# Mutating an antibody Fv against ribosomal protein uL18

The target is uL18, a protein of the large ribosomal subunit that associates with 5S rRNA. The antibody sits on the exposed face of a β-sheet and an adjoining loop.

Target sequence: MISKPDKNKLRQKRHTRVRGKISGTTETPRLNVFRSNTNIYAQVIDDVTGTTLASASSLKLTGTKTEQAAEVGKLVAEAAKAKGVEEVVFDRGGYLYHGRVAALATAAREAGLKF

Starting Fv: VH: EVQLVESGGGLVQPGGSLRLSCAASGYTFTNYFMNWVRQAPGKGLEWVGWINTGTGKTTYAADFKRRFTFSLDTSKSTAYLQMNSLRAEDTAVYYCAKEPDKEFYGGIGMDVWGQGTLVTVSS VL: DIQMTQSPSSLSASVGDRVTITCSASQDLGNPLNWYQQKPGKAPKVLIYFANNLQSGVPSRFSGSGSGTDFTLTISSLQPEDFATYYCQQVYKLPLTFGQGTKVEIK

The predicted pose of the binder on its target:
């Protein structure tokens, strides 16, 4: 039972600051990214209703972390499109836009999400 | 409709081996990961691991690595759990469970479960 | 490994009561957490995916909420068929782990 409060709290604090400028709607939900050392998650969130419309993770995936991030981007975009979502606002979760986050975003765009 | 049927449970002595089967029907077997979950009598659920039915790649929870092996016969739409060096604490009902469609919540979870098969390891 | 702790371990309630079960994670999950119902002698049945998404065919009296480390399953008006054990499961990080279960008994 080892807590990681300092690292998680710092990331959460950065994420809260960024999200204060980014809000999704029912017609244009928010594509949010968060990651751990080993996995990456993406969610499409309707901030009006507070519900997650689509999500994907790297839990089932293999390959490099960058390859996994790209597949997560593809999977979440496909799930969102199945729910009728075509356009999102991107929230990179307080992470810099490079590496795994960039790979995820590129793949989501290639799978047909507009942002 | 989608069905999973486990079989192969029974009484086995400590140190013994047993192979469980999970026969799937009603869907394309190789499109969905198969989970194995166990439940000791009167206890909670414990994830044993999963197998990618399309590629055969396996993932085990640490306590089961090296004693338990997943395998497939895709021509029969069947997943197997080989258990070796069994111990009294392996006594449990063993379930297989299919992951959901990818369009629903990223395909993570266990939407259809079998009825379970009881393994009893008697010392 | 992520430990999932449910509270209470058991409870008794009357038909019509509002029932709340909590699940706490040893790490911040975001919201990849599922809820299952298991009746005696039966396999578990999924109720909720990703904290708050109700599975098709599950009665609307069931709802989920929470994110991060603290999650809640609510039954708004308990029915006799809701007598069961409820499990949370994190699907954020391998190995997948379940809470220890909460047994709901009807008075």

HC and LC mark the binder's heavy and light chains, each numbered sequentially, and residues without a chain label belong to the target. All structures are computed, and every verdict on binding comes from a prediction, not a measurement.

At the start, LC P32 and LC Y92 lie against the sheet's aromatic residues, F34 and Y41. In the loop, L59 meets HC W50, HC I108 and LC L94, while K60 packs against HC F33 and forms a salt bridge with HC E99.

## Step 1: HC F104T

HC F104T is predicted to be harmless. Neither the ring nor the small polar threonine makes a steady target contact from this CDR-H3 position, so there seems little to lose. The starting design remains the running best.

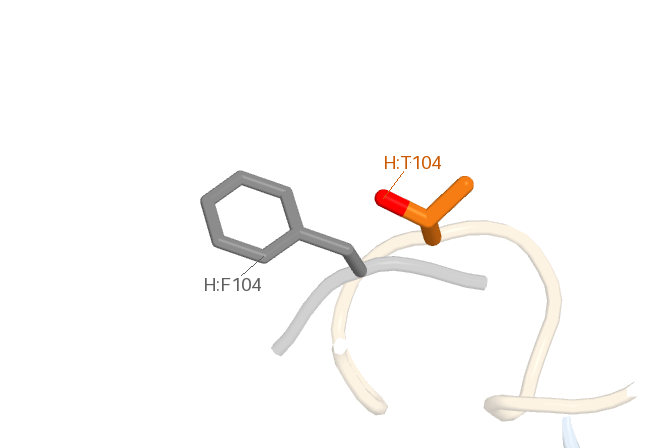
HC F104T has no target residue near enough to draw; close-ups show old side chains in gray, new ones in orange and target residues in blue. Only one of the repeated predictions is pictured each time, with dashes for its possible hydrogen bonds; the description keeps to bonds found in a majority of the models.

## Step 2: HC I108L

The model finds HC I108L about as likely to bind as the running best, which stays. In CDR-H3, isoleucine packs against L59 and K60, leucine against L59 alone. HC G107 loses its backbone hydrogen bond to K60 while HC Y105 gains one to S55, plausibly an even trade.

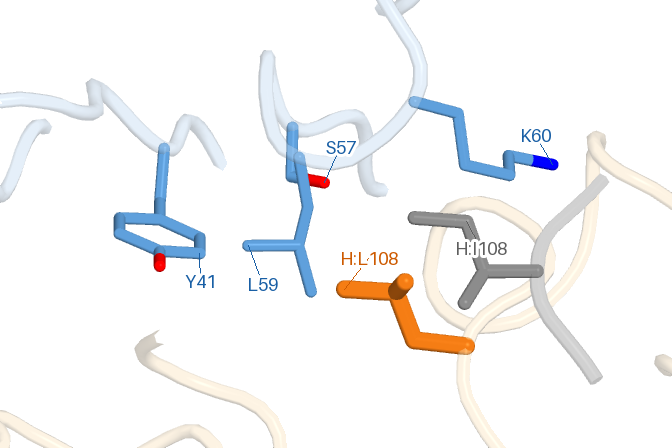
HC I108L beside Y41, S57, L59 and K60.

## Step 3: LC N52K

LC N52K is predicted to be tolerated, without improving anything. The CDR-L2 asparagine hydrogen-bonds to the G50 backbone, which lysine only grazes. That bond appears dispensable, and the mutation is not kept.

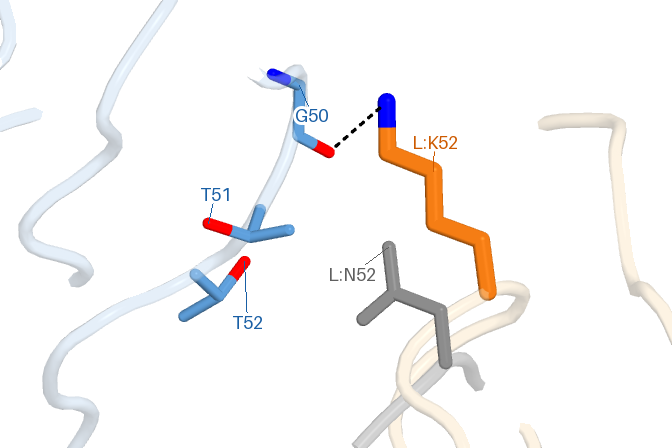
LC N52K beside G50, T51 and T52.

## Step 4: HC E103F + HC G107L + LC F50Y

Together, HC E103F + HC G107L + LC F50Y are predicted to be harmful. Beforehand, HC E103 brushes A79, the HC G107 backbone bonds to K60, and LC F50 rests on S55. Afterward, the model cannot place the antibody reliably. Leucine may crowd a turn that suits glycine, but no single mutation can be blamed, and all are dropped.

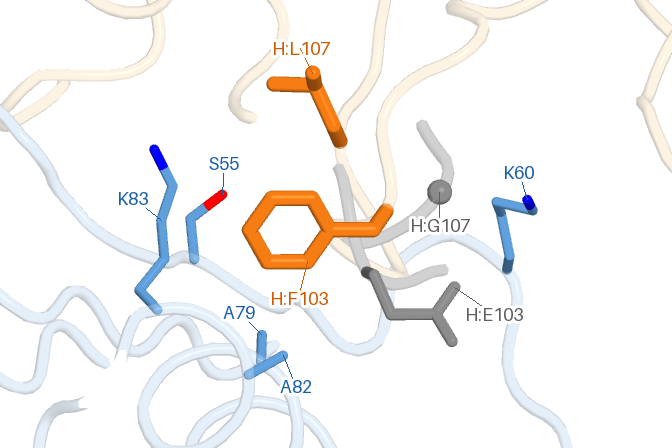
HC E103F and HC G107L with S55, K60, A79, A82 and K83.

## Step 5: LC L29N

Predicted binding is essentially unchanged by LC L29N. This CDR-L1 leucine only skims F34, and asparagine makes no lasting contact, so the position probably contributes little directly. The starting design stands.

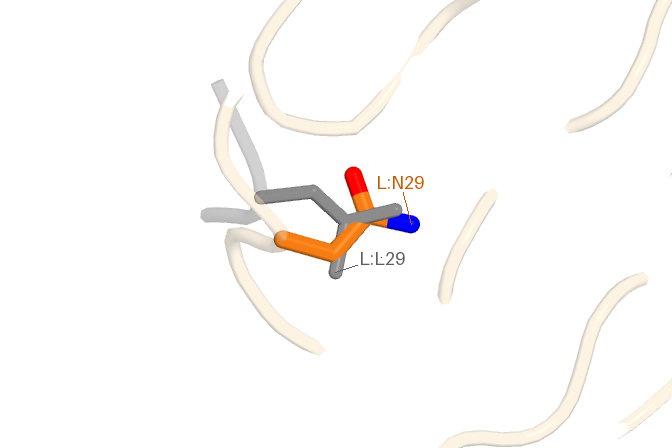
LC L29N, with no target residue close enough to draw.

## Step 6: HC F104T + HC Y105F + LC G30V

With HC F104T + HC Y105F + LC G30V, the design is more likely to bind, by the model, and becomes the running best. HC position 104 still has no steady partner. Where HC Y105 only brushed S55, phenylalanine packs on T52 and makes a backbone hydrogen bond to S55. LC V30 gives F34 a nonpolar surface that glycine could not supply.

Elsewhere, LC N53 gains a hydrogen bond to T52 and LC Y92 one to the R35 backbone, while LC F50 leaves S55 and LC N52 releases G50. Since HC F104T alone was neutral, the other mutations are likelier sources of the gain, though neither is isolated.

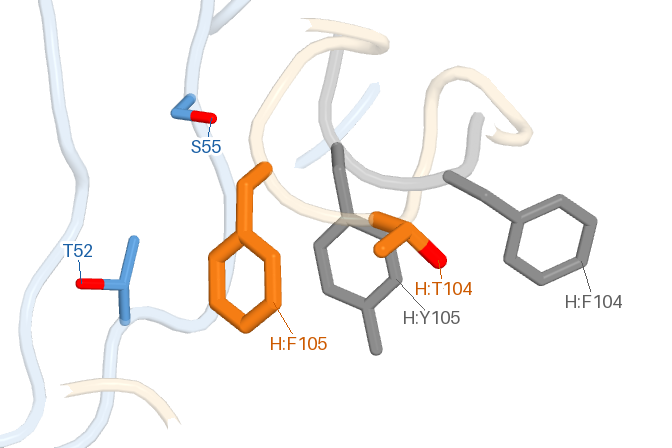
HC Y105F and HC F104T with T52 and S55.

## Step 7: LC L96I

LC L96I is predicted to be damaging and is discarded. The CDR-L3 leucine's faint contact with L59 disappears, as do the hydrogen bonds from LC N53 to T52 and LC Y92 to R35. Branching closer to the backbone may disturb how the loops sit, since the direct contact seems too light to explain the result.

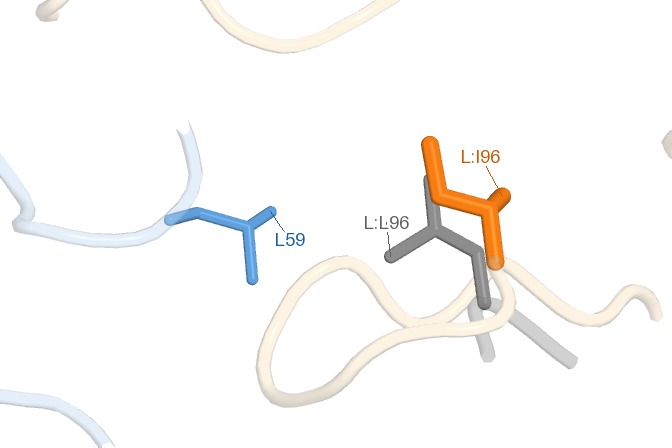
LC L96I beside L59.

## Step 8: HC E99H

HC E99H leaves the design less likely to bind, by the model. The CDR-H3 glutamate packs against K60 and pairs with its positive charge. Histidine, mostly neutral, holds no steady contact, and the antibody docks differently. The salt bridge probably anchors the pose, and glutamate stays.

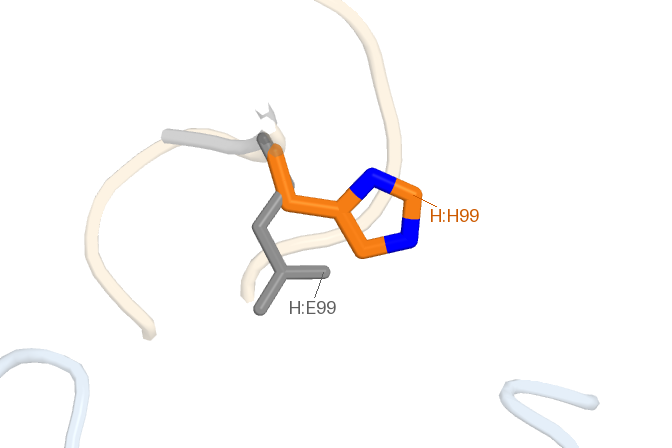
HC E99H, with the old binder laid onto the new pose and no target residue close enough to draw.

## Step 9: HC F33W + HC G106N + LC L94H

The combination HC F33W + HC G106N + LC L94H is predicted to be severely harmful and is set aside. In the running best, HC F33 packs on K60, the HC G106 backbone bonds to S55, and LC L94 packs on L59. The mutant has no dependable pose. Added bulk or polarity could spoil these fits, but the effects cannot be separated.

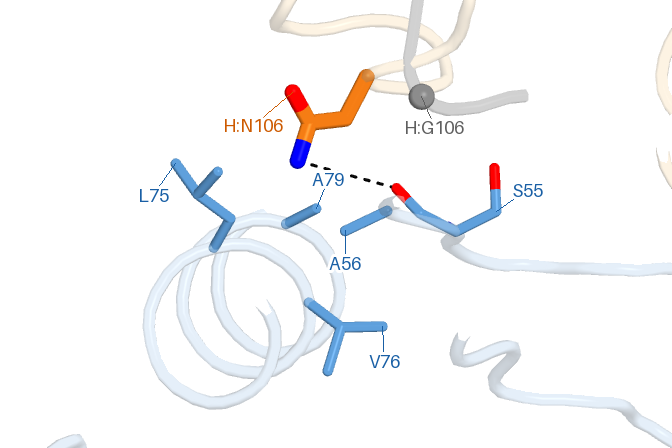
HC G106N with S55, A56, L75, V76 and A79.

## Step 10: LC V91Q

LC V91Q makes binding less likely in the model, so valine stays. This CDR-L3 position keeps its backbone hydrogen bond to Y41, but the pose shifts, separating HC I108 from L59 and LC N53 from T52. The longer, polar glutamine may fit poorly where a compact valine supports the loops.

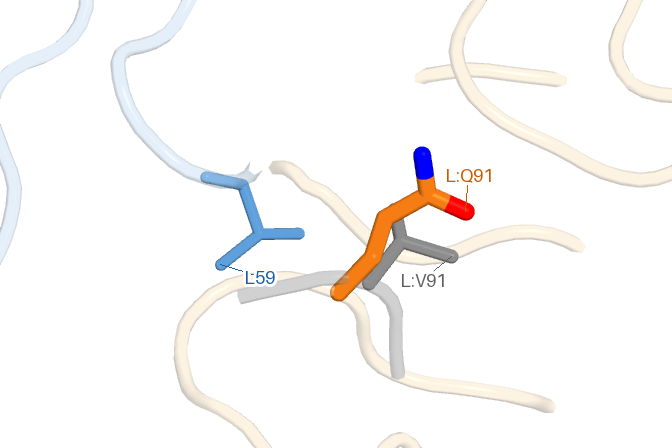
LC V91Q beside L59.

## Step 11: LC P32L

LC P32L is predicted to be advantageous and joins the running best. Both residues pack on F34 and Y41 from CDR-L1. LC N52 regains its bond to G50, while HC F105 loses its bond to S55 and LC Y92 gives up F34 and R35. Those exchanges do not obviously explain the gain; leucine may simply fit the aromatic surface better than rigid proline.

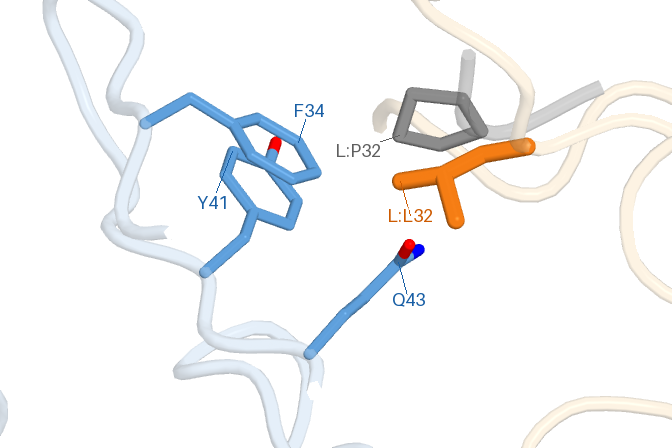
LC P32L against F34, Y41 and Q43.

## Step 12: LC Y92T

The prediction for LC Y92T is harmful, and tyrosine is retained. Threonine preserves the packing and backbone hydrogen bond with Y41 but no longer reaches S36. The broad CDR-L3 ring probably covers this patch better than a short side chain can.

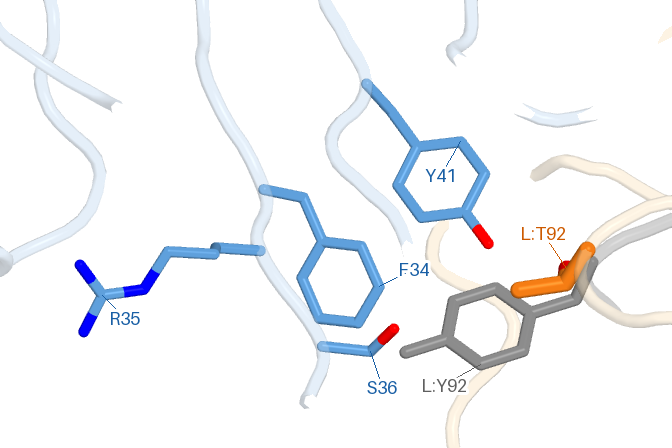
LC Y92T with F34, R35, S36 and Y41.

## Step 13: LC L32Y

A design carrying LC L32Y is less likely to bind, by the model. Tyrosine keeps F34 and Y41, adds packing on Q43 and hydrogen-bonds to the A56 backbone, and HC K102 reaches L75. However, HC I108 comes away from L59 and K60, and LC N53 loses its bond to the T52 backbone. The larger ring seems to make its contacts at the expense of others, so leucine remains.

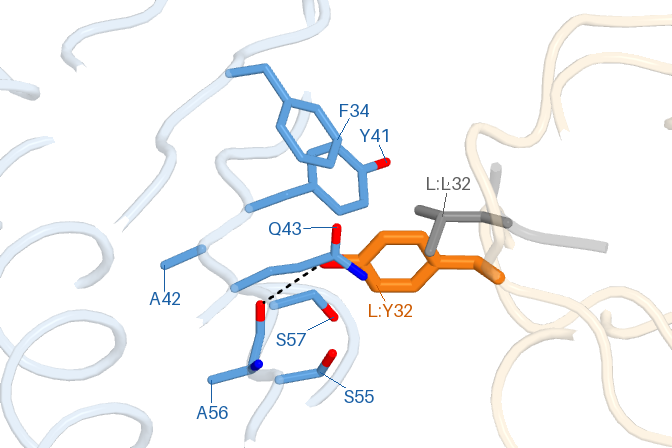
LC L32Y with F34, Y41, Q43 and A56.

## Step 14: HC F105L + HC I108H + LC L94R

HC F105L + HC I108H + LC L94R is predicted to be very damaging and is not adopted. The original residues pack on T52 (HC F105), pack on L59 and K60 (HC I108), and lightly touch L59 (LC L94). The mutant yields no convincing complex. Polar or positive groups near a leucine and a lysine are a plausible cause, though none is tested alone.

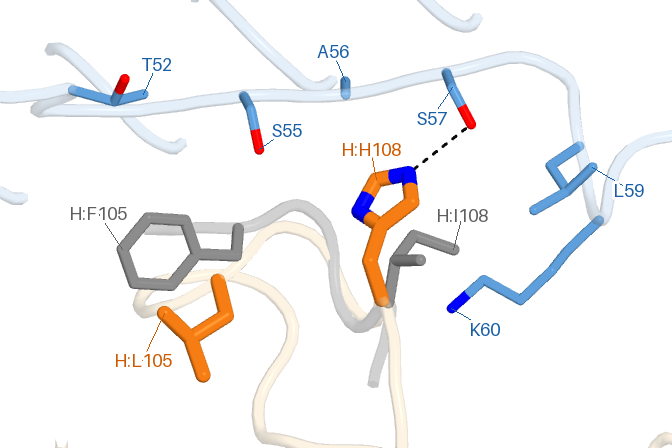
HC I108H and HC F105L with T52, S55, L59 and K60.

## Step 15: HC I108L

On the present background, HC I108L is predicted to be helpful and becomes part of the running best. As in step 2, leucine keeps L59 and lets go of K60. This time LC F50 gains packing on T52 and LC Y92 returns to F34, while HC E99 stops packing on K60 but keeps the salt bridge. The intervening mutations presumably let leucine seat the light chain better.

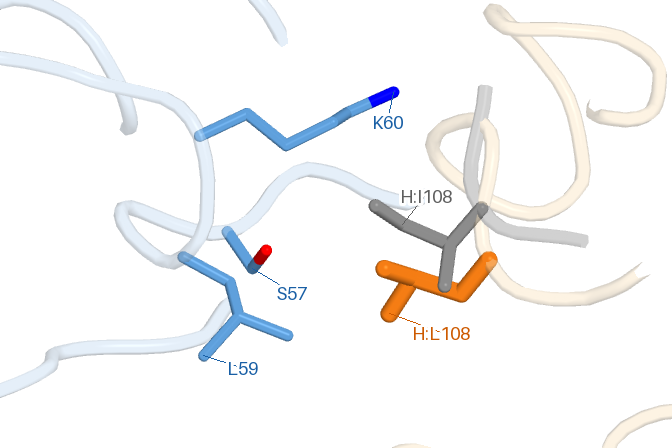
HC I108L beside S57, L59 and K60.

## The final design

The best design overall carries HC F104T + HC Y105F + HC I108L + LC G30V + LC P32L. By the model, it is far more likely to bind than the start, and its interface is predicted with confidence.

Final Fv: VH: EVQLVESGGGLVQPGGSLRLSCAASGYTFTNYFMNWVRQAPGKGLEWVGWINTGTGKTTYAADFKRRFTFSLDTSKSTAYLQMNSLRAEDTAVYYCAKEPDKETFGGLGMDVWGQGTLVTVSS VL: DIQMTQSPSSLSASVGDRVTITCSASQDLVNLLNWYQQKPGKAPKVLIYFANNLQSGVPSRFSGSGSGTDFTLTISSLQPEDFATYYCQQVYKLPLTFGQGTKVEIK

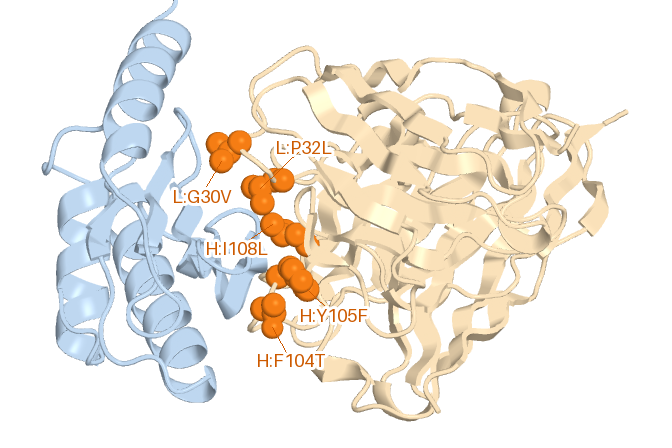
The final complex, with the target in pale blue, the binder in pale orange and side chains that differ from the start as orange spheres.

## What uL18 wants from a binder

The predictions favor nonpolar cover for F34 and Y41: valine at LC 30, leucine rather than proline or tyrosine at LC 32, and a tyrosine ring at LC 92. At the loop, they favor an acidic HC E99 opposite K60, with HC F33, HC W50, HC L108 and LC L94 providing hydrophobic packing around K60 and L59.

Hydrogen bonds complete the modelled interface. The CDR-H3 backbone meets S55 and K60, partly through the glycines at HC 106 and 107, HC T104 now reaches K83, and LC N31 and LC N53 engage Q43 and T52.

The predictions argue against removing the salt bridge, shrinking LC Y92, or disturbing LC V91 and LC L96, where leucine to isoleucine is already costly. Combinations that enlarge the CDR-H3 glycines or put polar residues beside L59 also fare poorly, although the individual culprits remain unknown.